Mutating a minibinder against dynein regulation protein LC7

The surface that the binder covered on dynein regulation protein LC7, from Chloroflexota, ran from a largely nonpolar helical face to the exposed edge of a β-sheet and its adjoining loops.

Target sequence: METVLQRLTDLDEIYNAILVGKDGLIVAGIQHSDDEEVVGAMAAAAFGSITSFTAQMNNDETRHVIVETKNGTVQMEEAGDLILVVVTRGTGNLGRVRLEMKKACRQLAQLVPSY

Starting binder, 69 residues: GRVEVPTSLFSKEVLDELRSAVRRLVRKIGFSSPVISIKVFNADSDEPAYEIIIDENGDISVSKLVENN

Computed backbone of the complex, before any changes:
């Protein structure tokens, strides 16, 4: 898992990569810090709120969410039962970041035990 | 093009929770932005299906992005 997350941070735009459960508990992270645990939990909550909101619009197909600010982005994508969270500095190259997250999520889904 | 989705169709609780969760995350990461854009993508699309804007006053607006010619 960490090798996949580390590969994501080879992109200059990506500051952090965190794999978190839908319950908000971290499964893996690059920094291994208390801040990472809080960010992971907050990202899981935001992803859940956004997907609940879009489900009210009859959209059950949400796969990827970009929260965009002028300072950077937080991107979240489903990886099986987990959520991959990527933090970028700046707002450039978002298409490439999303593409690399899609590749990573496929790899992570193969590595994580199914319950 | 863009089609505006009236936010009156959603409960105040859902809108409040969305705003709070997103603003808290953005603040924790250390980003400072008066306006936050949320782009929602479906599984097989390279374009957003929805865009949700939280403005500096905390007001939410929603657009559905539909394909047209």
């Amino acid at each position: 898992m960490e090798t996949v997350l580390q590969r994501l941070t080879d992109l200059d735009e990506i500051y952090n990569a965190i794999l978190v459960g839908k319950d908000g508990l971290i499964v893996a992270g690059i920094q291994h810090s208390d801040d990472e645990e809080v960010v992971g939990a907050m990202a899981a909550a935001a992803f859940g709120s956004i997907t609940s909101f879009t489900a009210q619009m009859n959209n059950d197909e949400t796969r990827h969410v970009i929260v965009e600010t002028k300072n950077g982005t937080v991107q979240m994508e489903e990886a099986g039962d987990l959520i991959l969270v990527v933090v970028t500095r700046g707002t450039g190259n978002l298409g490439r970041v999303r593409l690399e997250m899609k590749k990573a999520c496929r790899q992570l889904a193969q590595l994580v035990p199914s319950y | 093009g863009r089609v505006e989705v009236p936010t009156s169709l959603f409960s105040k609780e859902v809108l409040d929770e969305l705003r709070s969760a997103v603003r808290r995350l953005v603040r924790k990461i250390g980003f400072s932005s008066p306006v936050i854009s949320i782009k929602v993508f479906n599984a097989d699309s390279d374009e957003p299906a929805y865009e949700i804007i939280i403005d500096e006053n905390g007001d939410i607006s929603v657009s559905k992005l539909v394909e047209n010619n």

The binder's first helix lay along target residues Met42, Ala46, Ile50 and Phe53, while its second strand paired with the target strand running from Arg63 to Glu68. Each design was made from, and compared with, the best one so far, called the parent. All structures and binding outcomes here were computed, and none was checked by experiment.

Design 1. Ile29 to Ala, Ser37 to Asn and Lys64 to Arg together improved predicted binding. Ile29 had rested against the target's Val39, Val74 and Val87; alanine gave this up and made a backbone hydrogen bond to target Tyr15. Binder Leu25 additionally reached target Ala46 and Met76, while binder Lys28 lost its salt bridge to target Asp35. Position 37 kept its strand pairing, and position 64 still had no steady contact. The smaller residue may have let the helix settle, although no mutation could be credited alone. This design became the parent.

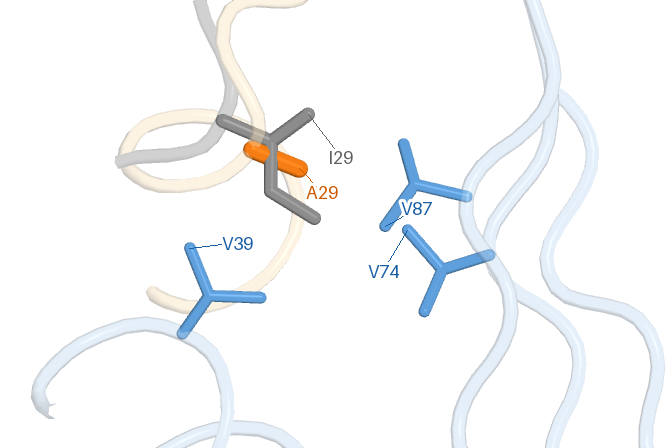
Ile29 to Ala beside target Val39, Val74 and Val87, with the old side chain gray, the new one orange and target residues blue. Dashes in these pictures mark polar contacts in a single prediction; the description keeps to bonds found in a majority of the models.

Design 2. Ile38 to Asp left predicted binding unchanged. Isoleucine had only grazed the target's Ile50 and residues 65 to 67, and aspartate lay against Ile50. A charge beside nonpolar residues is usually costly, and the contacts did not explain why this one was tolerated.

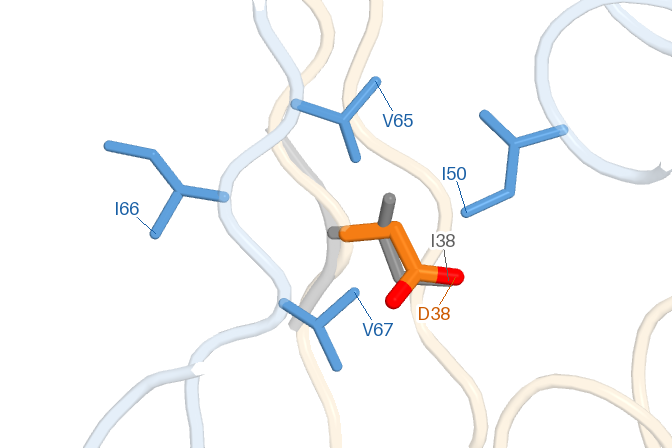
Ile38 to Asp near target Ile50, Val65, Ile66 and Val67.

Design 3. With Leu25 to Lys, Lys28 to Glu and Ile38 to Thr, the modelled interaction got weaker. Lys25 kept most of leucine's contacts and hydrogen-bonded to the backbone of target Val39, but lost target Met76. Glu28 stayed against the target's Val38 and Met42, and Thr38 met its Ile50. Placing a charge in leucine's nonpolar pocket was a plausible cause, though it was not tested separately.

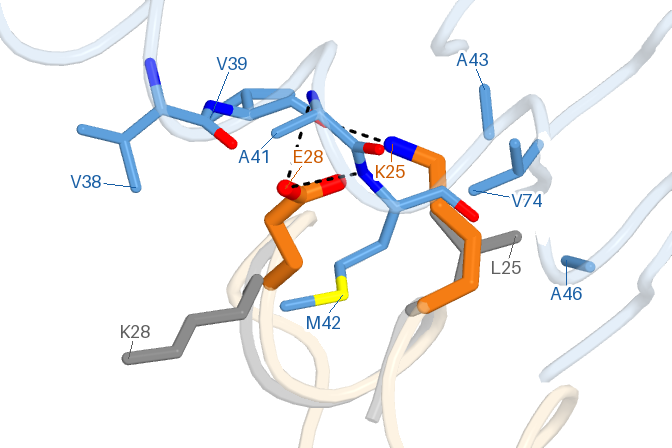
Leu25 to Lys and Lys28 to Glu among target Val38, Val39, Met42, Ala43, Ala46 and Val74.

Design 4. Ser45 to Ala made no difference to predicted binding. This loop residue hydrogen-bonded to target Arg98 through its backbone, which alanine could do equally well. The salt bridge from binder Asp46 to the same arginine disappeared at no evident cost.

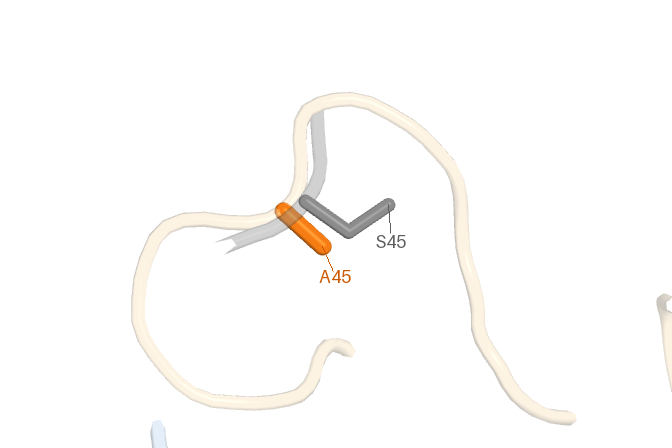
Ser45 to Ala, with no target residue close enough to be drawn.

Design 5. Combining Val22 to Thr, Lys28 to Leu and Ala29 to Gly was predicted to diminish binding. Thr22 lost valine's contact with target Ile50 and only brushed target Val67. Leu28 covered the same residues as lysine, and the backbone bond from position 29 moved from target Tyr15 to Arg89. Either the polar threonine or the glycine, which tends to loosen helices, could have been responsible.

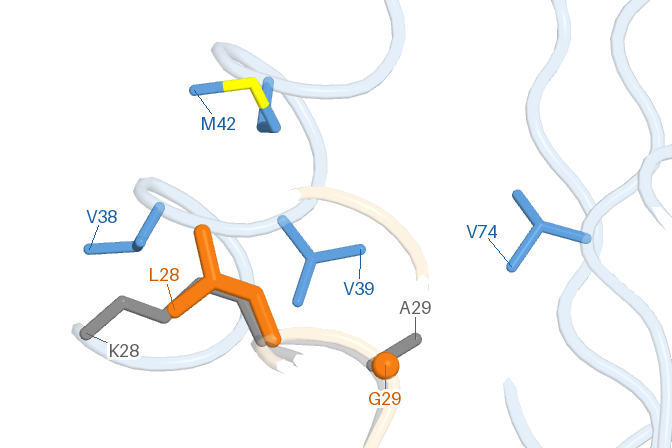
Lys28 to Leu and Ala29 to Gly near target Val38, Val39, Met42 and Val74.

Design 6. Predicted binding was reduced by Phe31 to Ser, Ser33 to Gln and Ile36 to Lys. The phenylalanine, in the loop after the first helix, had covered target Thr69, Asn71, Gly72, Thr73 and Val87; serine offered only hydrogen bonds to Thr69 and Asn71. Gln33 lay against the target's Lys70 and Asn71, and Lys36 paired with the backbone of its Glu68. These polar contacts apparently could not replace the ring.

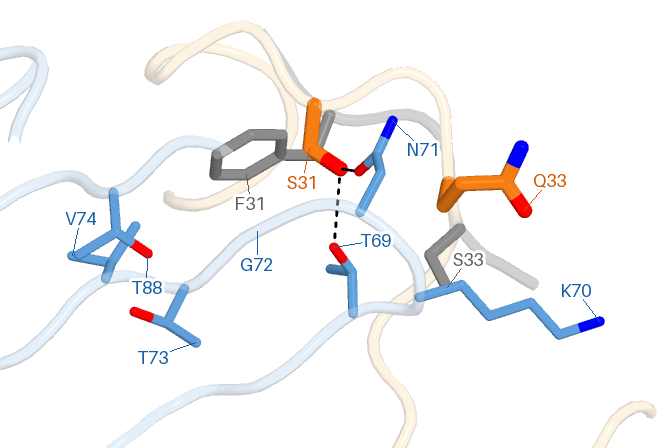
Phe31 to Ser and Ser33 to Gln beside target residues Thr69 to Val74.

Design 7. A design carrying Glu17 to His, Phe31 to Met and Ser32 to Asn was predicted to bind about as tightly as the parent. His17 preserved the hydrogen bond to target Ser49, and position 32 remained peripheral. Met31 lay on the target's Thr69, Gly72, Thr73 and Val74, suggesting that a flexible nonpolar chain could stand in for the ring.

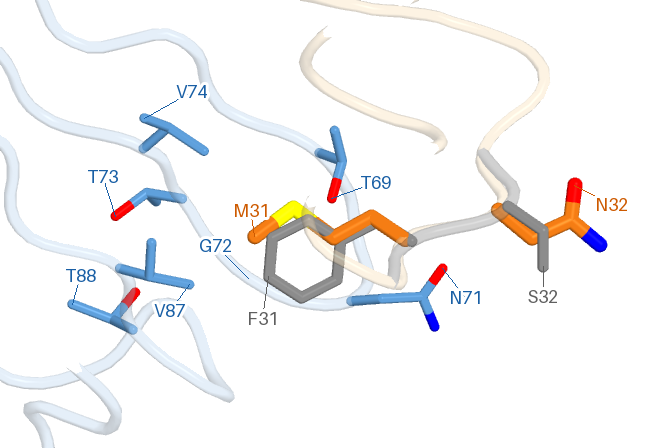
Phe31 to Met and Ser32 to Asn near target Thr69, Asn71 to Val74, and Val87.

Design 8. Phe10 to His, Leu18 to Trp and Ala21 to His sharply reduced predicted binding. His10 hydrogen-bonded to target Gln56 but lost Met57, and His21 exchanged packing on target Ala46 for a hydrogen bond to Ser49. Trp18 kept leucine's partners, yet binder Val14 came away from target Phe53 and binder Leu25 from target Ala46. The larger side chains at 18 and 21 may have propped the two helices apart.

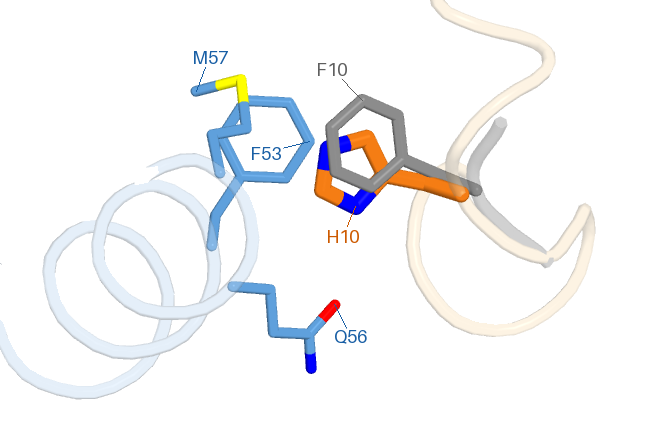
Phe10 to His beside target Phe53, Gln56 and Met57.

Design 9. After Val14 to Ser, Phe31 to Leu and Val35 to Glu, the modelled interaction held steady. Ser14 traded contact with target Phe53 for a hydrogen bond to Gln56, and position 35 remained at the fringe. Leu31 retained most of the ring's partners and reached target Arg89, again suggesting that this site needed nonpolar bulk more than aromaticity.

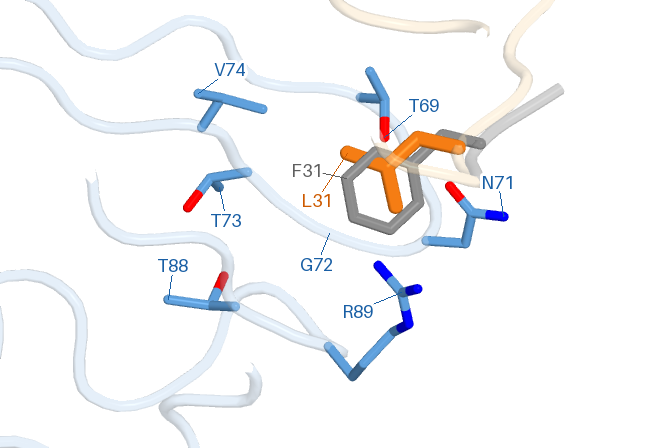
Phe31 to Leu near target Thr69, Asn71 to Val74, Thr88 and Arg89.

Design 10. With Leu15 to Glu, Leu25 to Asp and Phe31 to Glu, the binder was predicted to bind far more weakly. Leu15 had touched target Phe53, Leu25 had filled the pocket around target Ala43 and Val74, and Phe31 had covered the turn at target Gly72. None of the replacements held a steady contact, and the binder shifted on the target. The cost of stripping water from carboxylates probably made the original position untenable.

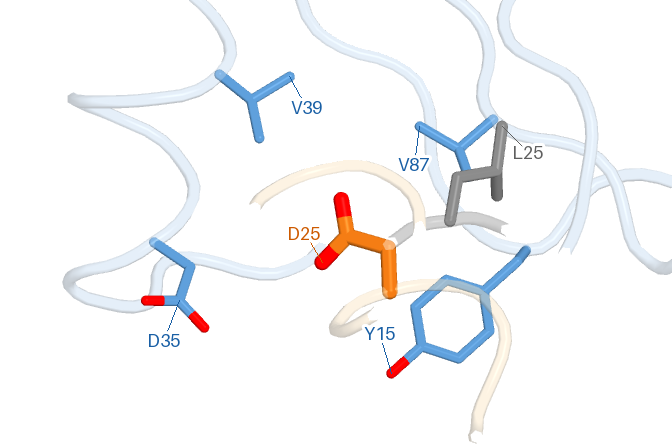
Leu25 to Asp with target Tyr15, Asp35, Val39 and Val87, the old binder being laid onto the new pose.

Design 11. Phe41 to Gln weakened the modelled interaction. Glutamine kept the strand's backbone bonds to target Arg63 and His64 and added a hydrogen bond to Arg98, but no longer touched Ile66. As the only mutation, it suggested that the ring's cover of that target isoleucine was worth more than the new polar bond.

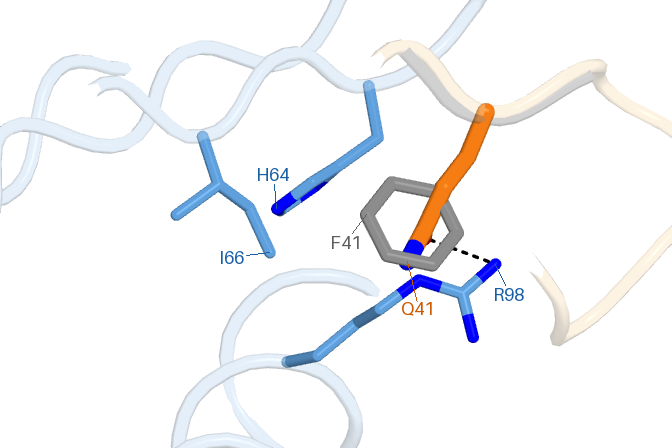
Phe41 to Gln beside target His64, Ile66 and Arg98.

Design 12. Phe31 to Ser, this time alone, was predicted to diminish binding. Serine touched and hydrogen-bonded to target Thr69 but left the rest of the patch uncovered. This mutation could therefore have accounted for the loss in design 6, and the contrast with methionine and leucine pointed to a need for a sizeable nonpolar side chain.

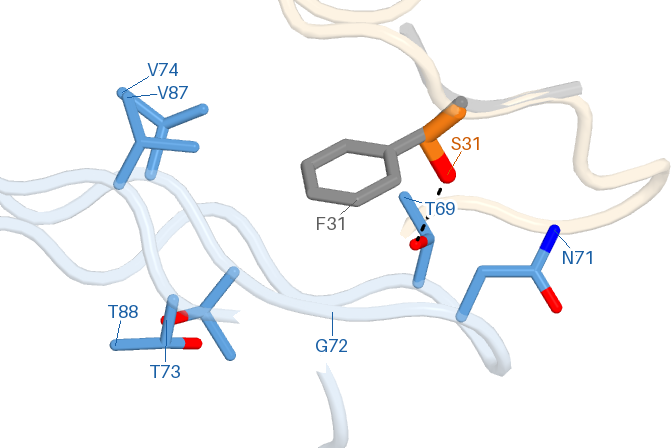
Phe31 to Ser near target Thr69, Asn71 to Val74, Val87 and Thr88.

Design 13. For Asn37 to Lys, predicted binding was unchanged. Both residues paired with target Glu68 from backbone to backbone, and lysine formed no salt bridge with it. The position seemed to contribute mainly through its place in the strand.

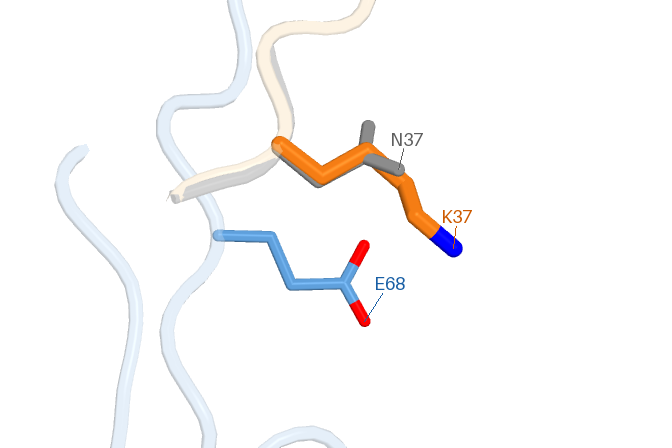
Asn37 to Lys opposite target Glu68.

Design 14. Ser45 to Asp had no appreciable effect on predicted binding. As with alanine, the backbone bond to target Arg98 survived and the salt bridge from binder Asp46 was lost. The added carboxylate found no partner, consistent with a side chain facing solvent.

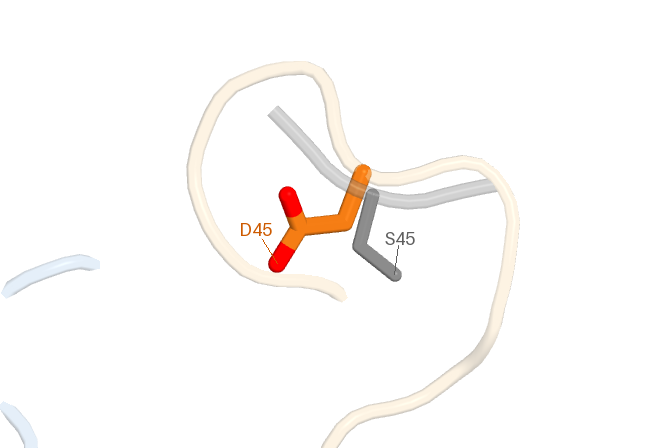
Ser45 to Asp, with no target residue near enough to appear.

Design 15. Val22 to Lys alone greatly weakened the modelled interaction. Valine had sat against target Ile50, whereas lysine made no steady contact. Binder Leu25 also lost target Ala46 and Met76, and binder Phe31 lost target Val87. A long, charged residue apparently could not fit this nonpolar site without disturbing the packing farther along.

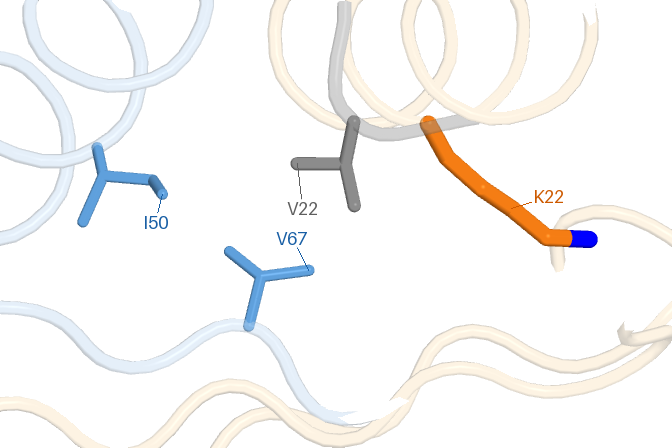
Val22 to Lys near target Ile50 and Val67.

Design 16. The combination of Leu25 to Phe, Ala29 to Phe and Asn37 to Phe reduced predicted binding. Phe25 kept leucine's partners, Phe29 reached the target's Val39, Val74 and Val87, and Phe37 kept the strand pairing. However, binder Ala21 lifted off target Ala46. Two rings on successive helical turns may have crowded the pocket, although the contacts gave no clear explanation.

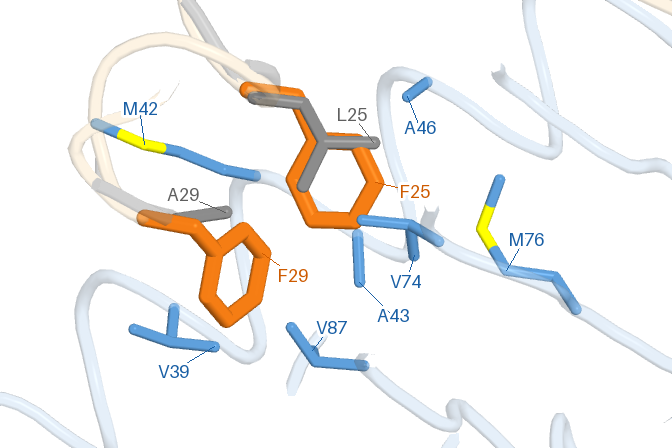
Leu25 to Phe and Ala29 to Phe among target Val39, Met42, Ala43, Ala46, Val74, Met76 and Val87.

Design 17. Val26 to Ala, Ile36 to Ala and Ile38 to Ala gave a binder predicted to bind more weakly. Ala26 retained only slight contact with target Thr69, while positions 36 and 38 skimmed the target as before. Farther away, binder Leu15 lost target Phe53 and binder Val62 lost target Met57. Trimming these side chains together may have loosened the support between the binder's helix and sheet.

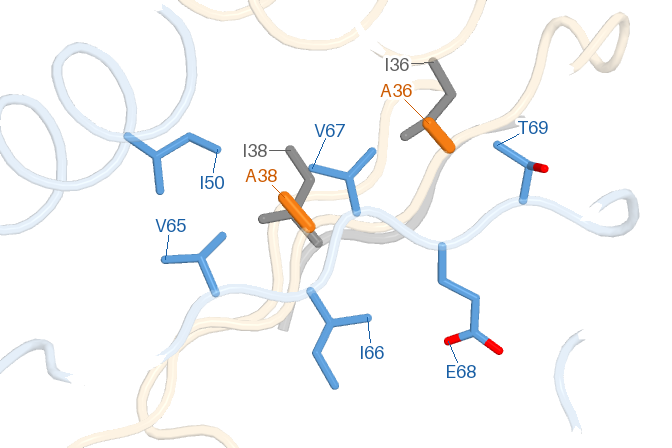
Ile38 to Ala and Ile36 to Ala near target Ile50 and residues Val65 to Thr69.

Design 18. Glu17 to Met neither raised nor lowered predicted binding. The hydrogen bond to target Ser49 gave way to a glancing contact. That bond probably added little, as is common where water competes for the same groups.

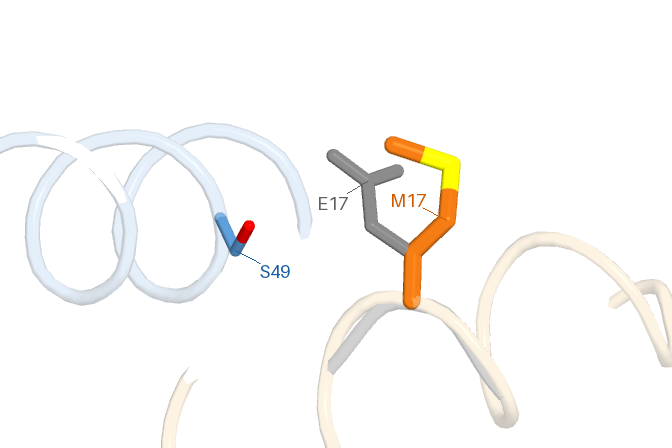
Glu17 to Met beside target Ser49.

Design 19. Tyr50 to Ile was predicted to boost binding. Tyrosine, on the binder's third strand, had rested on target Met57 and Asn59; isoleucine kept both and added Thr54. Binder Arg64 now lay against target Met57 and hydrogen-bonded to its backbone, although binder Ala43 and Asp46 lost their bonds to target Glu61 and Arg98, respectively. The compact, branched side chain probably let the sheet close against the end of the target helix. This mutation was kept.

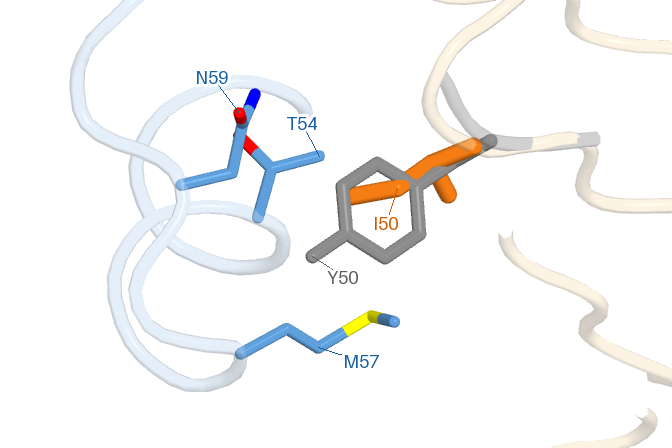
Tyr50 to Ile near target Thr54, Met57 and Asn59.

Design 19 was the best overall, carrying Ile29 to Ala, Ser37 to Asn, Lys64 to Arg and Tyr50 to Ile. Its interface was modelled with confidence, and it was predicted to bind more tightly than the starting binder.

Final binder: GRVEVPTSLFSKEVLDELRSAVRRLVRKAGFSSPVINIKVFNADSDEPAIEIIIDENGDISVSRLVENN

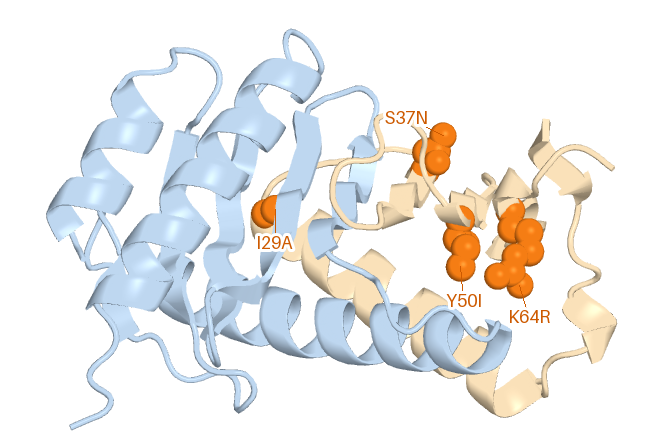
The final complex, with the target pale blue, the binder pale orange and side chains that differ from the start shown as orange spheres.

For this target, the predictions favored well-fitted nonpolar side chains alongside a paired strand. Single mutations supported Val22 against target Ile50, Phe31 over the target turn around Gly72, Phe41 over target Ile66, and Ile50 against target Thr54 and Met57. Methionine and leucine also appeared acceptable at binder position 31. Combined mutations suggested, less directly, keeping binder Phe10 and Leu18 on target Phe53, Leu25 in the pocket between target Ala43 and Val74, and alanine at 21 and 29.

Binder positions 17, 37, 38 and 45 tolerated the single substitutions tried, with 37 and 45 binding through their backbones. The predictions argued against charge at binder position 22 and probably 25, against trading the nonpolar cover at 31 or 41 for a hydrogen bond, and, more tentatively, against adding large rings to the buried face of the binder's first helix.